# Mutations at a nanobody–flavodoxin interface

A loop tryptophan, set just after two consecutive glycines, was the landmark of this site on the target, a flavodoxin from Bacillota. All structures and effects on binding described here came from a model's predictions, and none was measured.

Target sequence: MKLICYYSYTGNTRALAYKIKEKYGYDICEIKPATPYSDDYDKVVNDAQEEVNMNYQPEIQDLGVNIYDYDTIILMTPVWWYTVASPVNTFLHKYDLKGKTIIPVATNGGWLGHTFEDIERISGANVKEVLSLKYNQDVLTEEDKFNDFLERIDD

Starting nanobody, numbered sequentially rather than by an antibody scheme: EVQLVESGGGLVQPGGSLRLSCTASGMTFDFPLAGWYRQAPGNQRELAATIDYRGSTNYADSVKGRFTISRDKNTVYLQMNSLKPEDTAVYYCHLRVIPLGSSTYDYWGQGTQVTVSS

Structure prediction before any mutation:
Amino acid sequence: MKLICYYSYTGNTRALAYKIKEKYGYDICEIKPATPYSDDYDKVVNDAQEEVNMNYQPEIQDLGVNIYDYDTIILMTPVWWYTVASPVNTFLHKYDLKGKTIIPVATNGGWLGHTFEDIERISGANVKEVLSLKYNQDVLTEEDKFNDFLERIDD
Amino acid sequence: EVQLVESGGGLVQPGGSLRLSCTASGMTFDFPLAGWYRQAPGNQRELAATIDYRGSTNYADSVKGRFTISRDKNTVYLQMNSLKPEDTAVYYCHLRVIPLGSSTYDYWGQGTQVTVSS
């Protein structure tokens, strides 16, 4: 059983998550911070930097699913300051993911950093089929790479 | 918070040299693109030189062969040789990052004056 689990700030990651759901009908959940981030992009740039540097774990809302019903998590996050977005950091610490498979998908502008290493280290899960997807603003520049992933993921 | 501080500007005679420095305080990582822009009175700010994270450089035609951009972790340098009166401008350090996924974010320094005069 596969679960799509995503966080999105500007909508790029959300759009990809729903494309996977449309193709395969997997269950989907959004990782939602209890206190939403500001619409002021400049403010969030600075707040996220502080959060990442402090390894901060903002409170997240209930996922709306039982994570333990799924053996595989398609975990989708934008890259914030060279790692996972802070709400995804909370998700990785909050749930016991050992023994699960994680397929991480990172949306970024070409600066992945240590995102996949952090997912593996924090989760203790079996991380495989990592996918980095490069955007220019709101435009995915690697559509062929995403389409190829879509053809392979339901094996 | 990231802040850029330029130094090394000043008054120099034609044919002289200056070395500009720009230090990015509050930075804990590499950056995809850095550069120097300049603005003479009454003109628009224009690119002088850029350097990316791989060390690849790009120069405006007006400075090519005379200016050299380089970088060291959180510091970016502009070596300016064979200076001409038309190089007189305020020089701004620029840093581009991609902090929240795919959108770029630009930091600018406060500028440092370069004056080339007899």

Initially, target Trp111 touched binder Asp30 and Pro32 (CDR1), Tyr53 (CDR2) and Ile98 (CDR3). Further along CDR3, Leu100 lay among target Tyr9, Tyr41, Val44, Val45 and Trp80. Each variant derived from the best design so far, the incumbent, and its mutations were carried forward only where stated.

## 1. Positions 97 and 103

CDR3 received methionine in place of Val97 and lysine in place of Ser103. The predicted grip stayed about as it was. Valine had only grazed target Trp81, whereas methionine packed against Trp81 and Tyr82. Lysine still touched target Tyr41 but lacked serine's hydrogen bonds to Tyr41 and Gln137, and binder Ser102 left target Tyr135. Gains and losses may have cancelled.

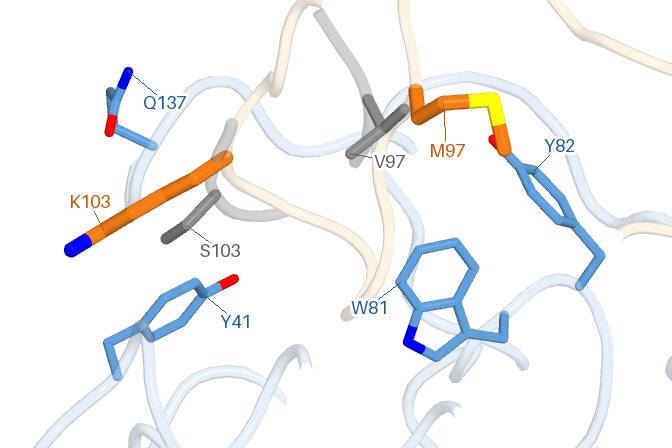
Methionine in place of Val97 and lysine in place of Ser103 (old side chains gray, new orange), with target Tyr41, Trp81, Tyr82 and Gln137 (blue). These views use one predicted model apiece and draw its polar contacts as dashes; the text counts only contacts that most of the models share.

## 2. Position 98

Serine in place of Ile98 left predicted binding essentially unchanged. The smaller residue stayed against target Gly109 and hydrogen-bonded to its backbone, perhaps offsetting lost packing with Trp111.

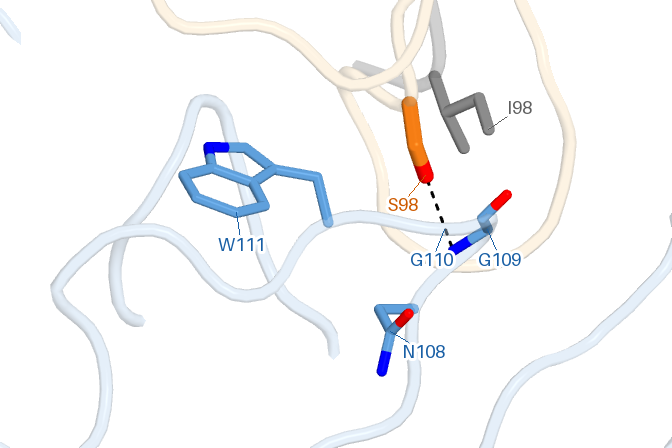
Serine in place of Ile98, with target Asn108 through Trp111.

## 3. Position 105

The variant with arginine in place of Tyr105, in CDR3, was predicted to bind about as well as the incumbent. Tyrosine had rested against target Tyr41, Asp42 and Val45. Arginine kept the Val45 contact and formed a salt bridge with Asp42, apparently an even trade.

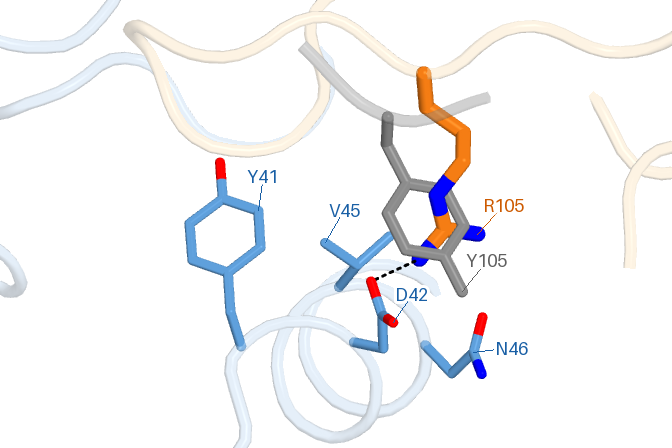
Arginine in place of Tyr105, with target Tyr41, Asp42 and Val45.

## 4. Position 29

As modelled, valine in place of Phe29, in CDR1, mattered little for binding. Valine preserved packing with target Tyr82 and also reached Trp81, suggesting that a ring was unnecessary.

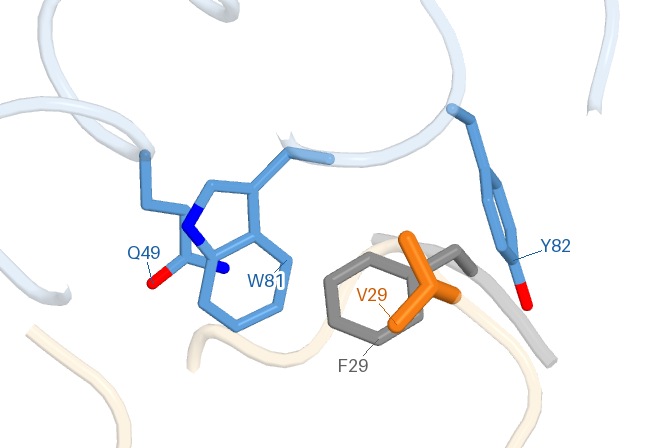
Valine in place of Phe29, with target Gln49, Trp81 and Tyr82.

## 5. Positions 99 and 100

CDR3 received tyrosine in place of both Pro99 and Leu100. The predicted grip was greatly loosened. Proline had touched target Val45 and Trp81 and paired with the Trp81 backbone, while leucine had occupied the neighbouring hydrophobic pocket. The variant could not be placed reliably, so crowding or lost loop rigidity remained conjectures, and neither mutation could be blamed alone.

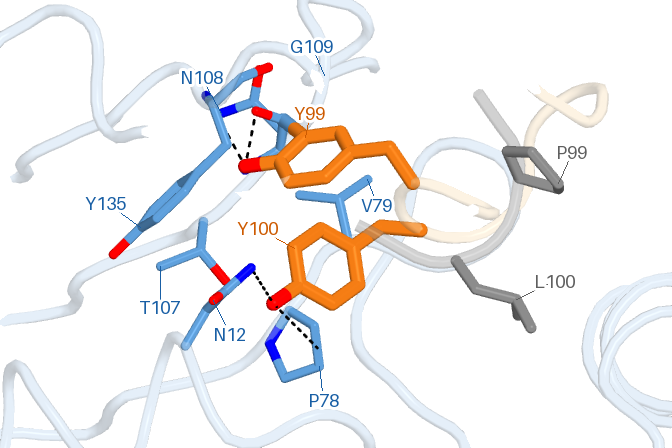
Tyrosine in place of Pro99 and Leu100, with target Asn12, Val79, Asn108 and Tyr135.

## 6. Positions 99 and 101

Leucine in place of Pro99, with arginine in place of Gly101, weakened predicted binding. The CDR3 glycine had hydrogen-bonded to the backbones of target Val79 and Gly109, a close approach that a long side chain might obstruct. However, the new binding geometry was uncertain, and removing proline could also have been responsible.

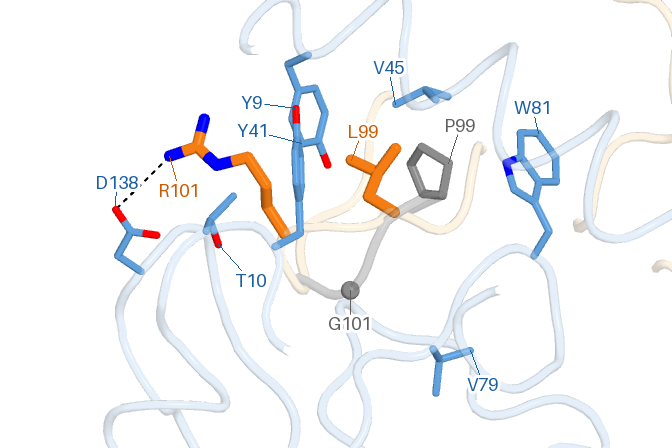
Leucine in place of Pro99 and arginine in place of Gly101, with target Val45, Val79 and Trp81.

## 7. Positions 29 and 102

The variant with glycine in place of both Phe29 and Ser102 was predicted to be neither clearly stronger nor weaker. Position 29 lost target Tyr82. Position 102, in CDR3, lost target Asn12 and Tyr135, retaining only backbone pairing with Gln137, and binder Gly101 lost its bond to target Gly109. Both side chains seemed dispensable.

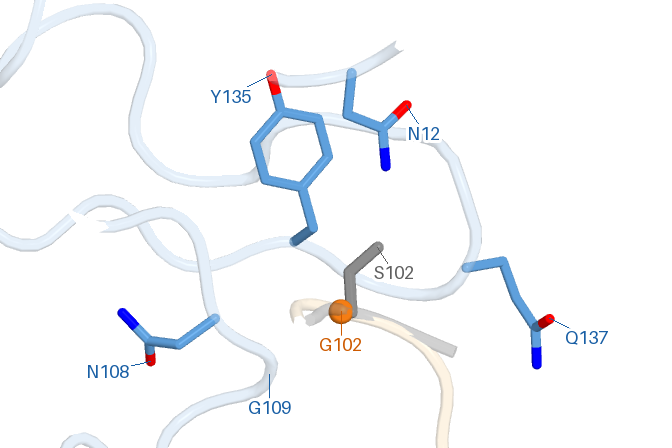
Glycine in place of Ser102, with target Asn12, Tyr135 and Gln137.

## 8. Positions 26 and 29

Judged by the predictions, alanine in place of Gly26, with tyrosine in place of Phe29, was roughly neutral. In CDR1, the new ring still met target Tyr82, while position 26 went from a backbone hydrogen bond with target Gln49 to a glancing contact.

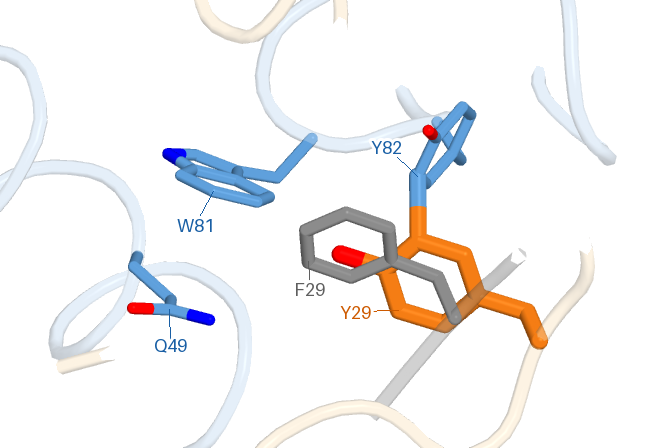
Tyrosine in place of Phe29, with target Gln49, Trp81 and Tyr82.

## 9. Positions 26 and 30

CDR1 received aspartate in place of Gly26 and leucine in place of Asp30. The computed grip remained similar. Backbone hydrogen bonds to target Gln49 and Tyr82 disappeared, although leucine maintained packing with Trp111. Binder Pro32 and Tyr105 lost target Trp111 and Tyr41, respectively. The contacts did not explain this tolerance.

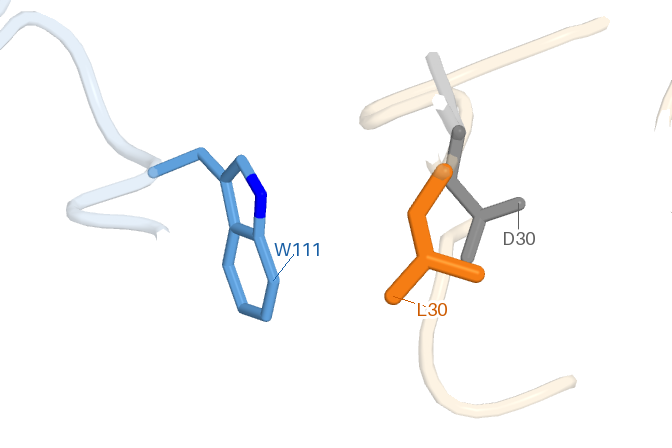
Leucine in place of Asp30, with target Trp111.

## 10. Position 32

Aspartate in place of Pro32 greatly strengthened predicted binding, and this variant became the incumbent. Proline had simply leaned on target Trp111. Aspartate hydrogen-bonded to the Trp111 backbone and engaged target Tyr82 through both side chain and backbone. Its carboxylate, and the backbone NH that proline lacks, plausibly satisfied these polar groups. Binder Asp30 also gained packing with target Tyr82, binder Ile98 a backbone hydrogen bond to it, and binder Met27 a contact with target Gln49.

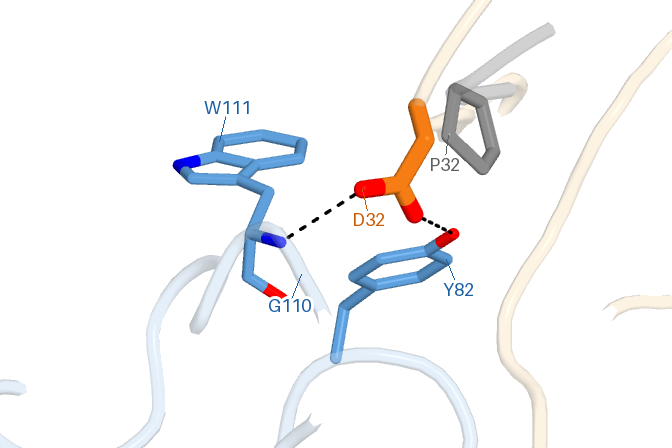
Aspartate in place of Pro32, with target Tyr82, Gly110 and Trp111.

## 11. Position 26

The variant with glutamine in place of Gly26 roughly matched the new incumbent in predicted strength. Glycine's backbone had by now bonded to target Asn53. Glutamine bonded there through its side chain and packed against target Gln49, which binder Met27 released, suggesting little net gain.

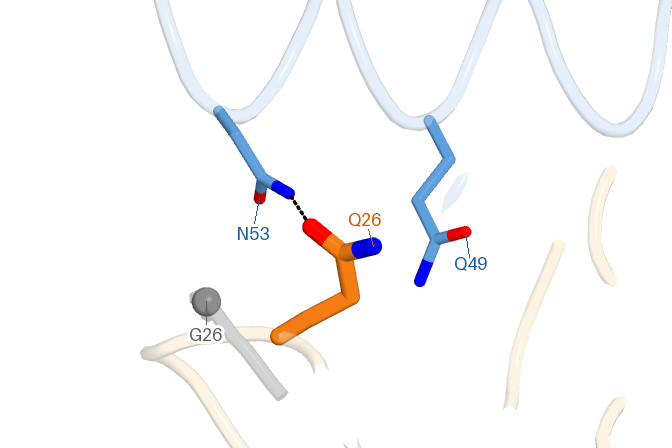
Glutamine in place of Gly26, with target Gln49 and Asn53.

## 12. Position 30

As modelled, histidine in place of Asp30 was inconsequential for binding. Both residues lay against target Tyr82 and Trp111, so a negative charge appeared unnecessary here.

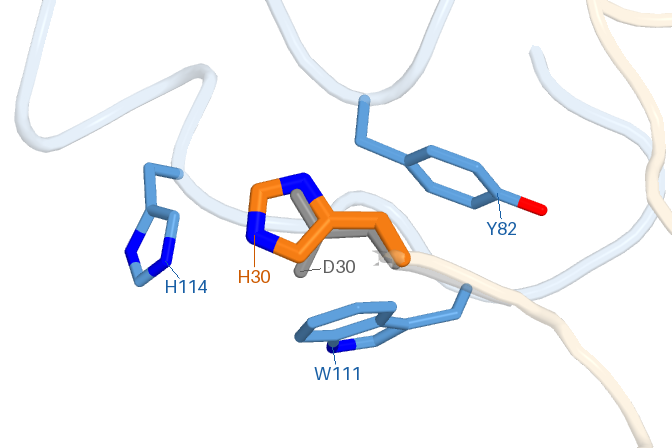
Histidine in place of Asp30, with target Tyr82, Trp111 and His114.

## 13. Position 53

CDR2 received phenylalanine in place of Tyr53. The predicted grip was largely preserved. The ring stayed against target Trp111, implying that the hydroxyl added little, and binder Met27 picked up target Asn53.

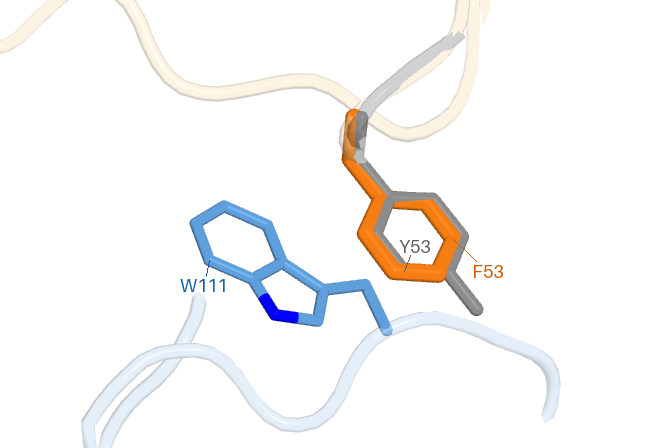
Phenylalanine in place of Tyr53, with target Trp111.

## 14. Position 100

Methionine in place of Leu100 left predicted binding about the same. It retained target Tyr9, Val44, Val45 and Trp80, while a backbone hydrogen bond replaced packing with Tyr41. Contacts elsewhere shifted both ways: for example, binder Ile98 gained target Gly110 and binder Pro99 lost target Val45. The pocket apparently accepted another hydrophobic residue of similar size.

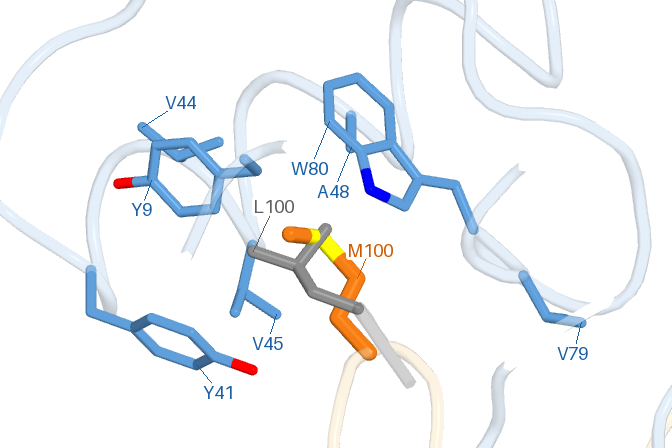
Methionine in place of Leu100, with target Tyr9, Tyr41, Val44, Val45 and Trp80.

## 15. Position 98

The variant with serine in place of Ile98, now built alongside binder Asp32, was the stronger predicted binder and became the incumbent. Serine kept isoleucine's contacts with target Tyr82 and Gly109 and added a hydrogen bond to the Gly110 backbone. Binder Asp32 gained packing with target Gly110, and binder Gly101 paired with the target Asn108 backbone, although binder Ser103 lost packing with target Tyr41.

The same mutation had been neutral in variant 2. This time isoleucine had no packing with target Trp111 to surrender, which may explain the difference.

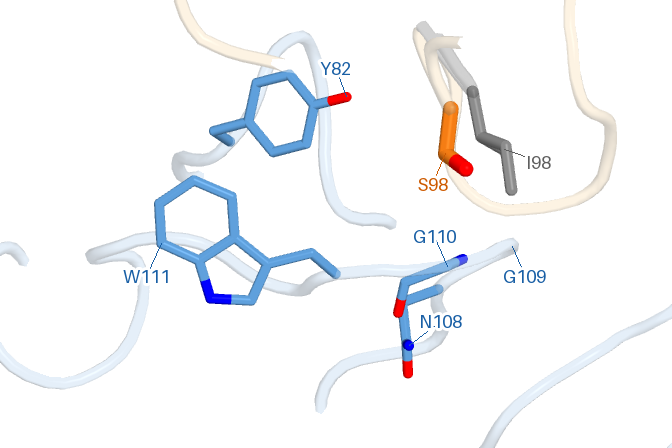
Serine in place of Ile98, with target Tyr82, Gly109, Gly110 and Trp111.

## 16. Position 53

Judged by the predictions, methionine in place of Tyr53 was a loss for binding. It still touched target Trp111, and binder Ser103 regained packing with target Tyr41, so the contacts alone offered no explanation. Since phenylalanine had been tolerated, a flat ring probably suited the target's indole better than a flexible chain.

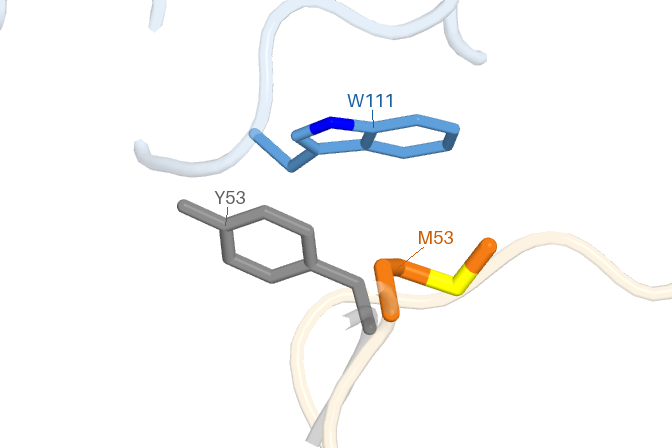
Methionine in place of Tyr53, with target Trp111.

## 17. Positions 54 and 105

The binder received glutamate in place of Arg54 and arginine in place of Tyr105. Its predicted grip tightened, and both mutations were kept. Arg105 replaced a hydrogen bond to target Asp42 with a salt bridge, retaining Val45 but losing Tyr41. Position 54, in CDR2, made no persistent target contact before or after. Arg105 alone had been neutral in variant 3, so the gain could have reflected longer-range electrostatics from Glu54, the changed background, or both.

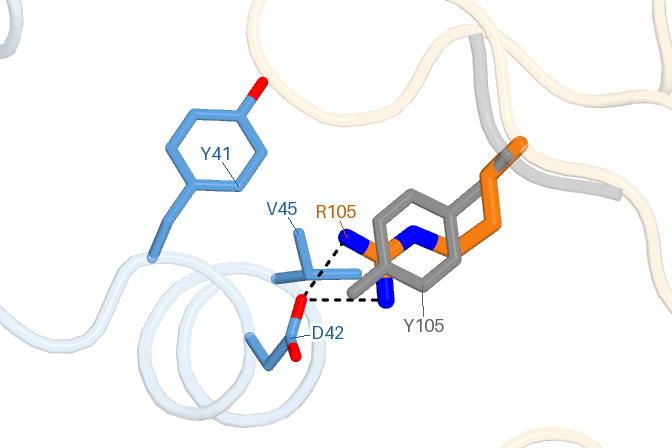
Arginine in place of Tyr105, with target Tyr41, Asp42 and Val45.

## Final design and preferences of the site

The best design carried Asp32, Glu54, Ser98 and Arg105. Its interface was confidently modelled, and its predicted binding far surpassed that of the start.

Final sequence: EVQLVESGGGLVQPGGSLRLSCTASGMTFDFDLAGWYRQAPGNQRELAATIDYEGSTNYADSVKGRFTISRDKNTVYLQMNSLKPEDTAVYYCHLRVSPLGSSTRDYWGQGTQVTVSS

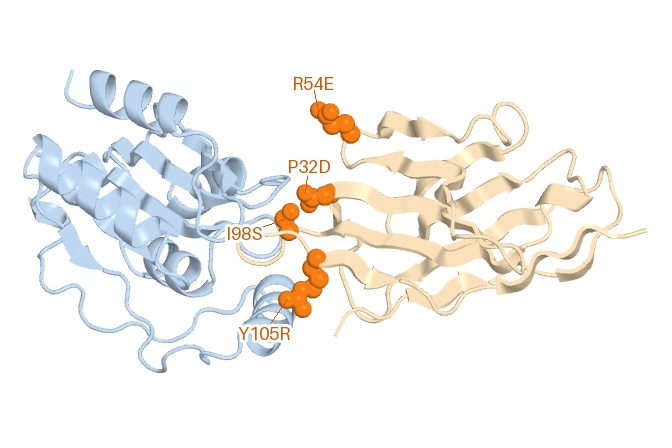
The final complex, with the target pale blue, the binder pale orange and mutated side chains as orange spheres.

The predictions favored a CDR3 that paired with the target backbone through Pro99 and Gly101 and placed leucine or methionine at position 100 in the hydrophobic pocket. Near target Tyr82 and the Gly109–Trp111 loop, they favored small hydrogen-bonding residues: aspartate at binder position 32 and, in its presence, serine at 98. An aromatic residue at position 53 suited target Trp111, and arginine at 105, facing target Asp42, was favored in combination with binder Glu54.

Binder positions 26, 29, 30, 97, 102 and 103 tolerated the replacements tried. The changes to avoid, according to the predictions, were removal of the ring at position 53 and paired mutations that replaced Pro99 while enlarging residue 100 or 101.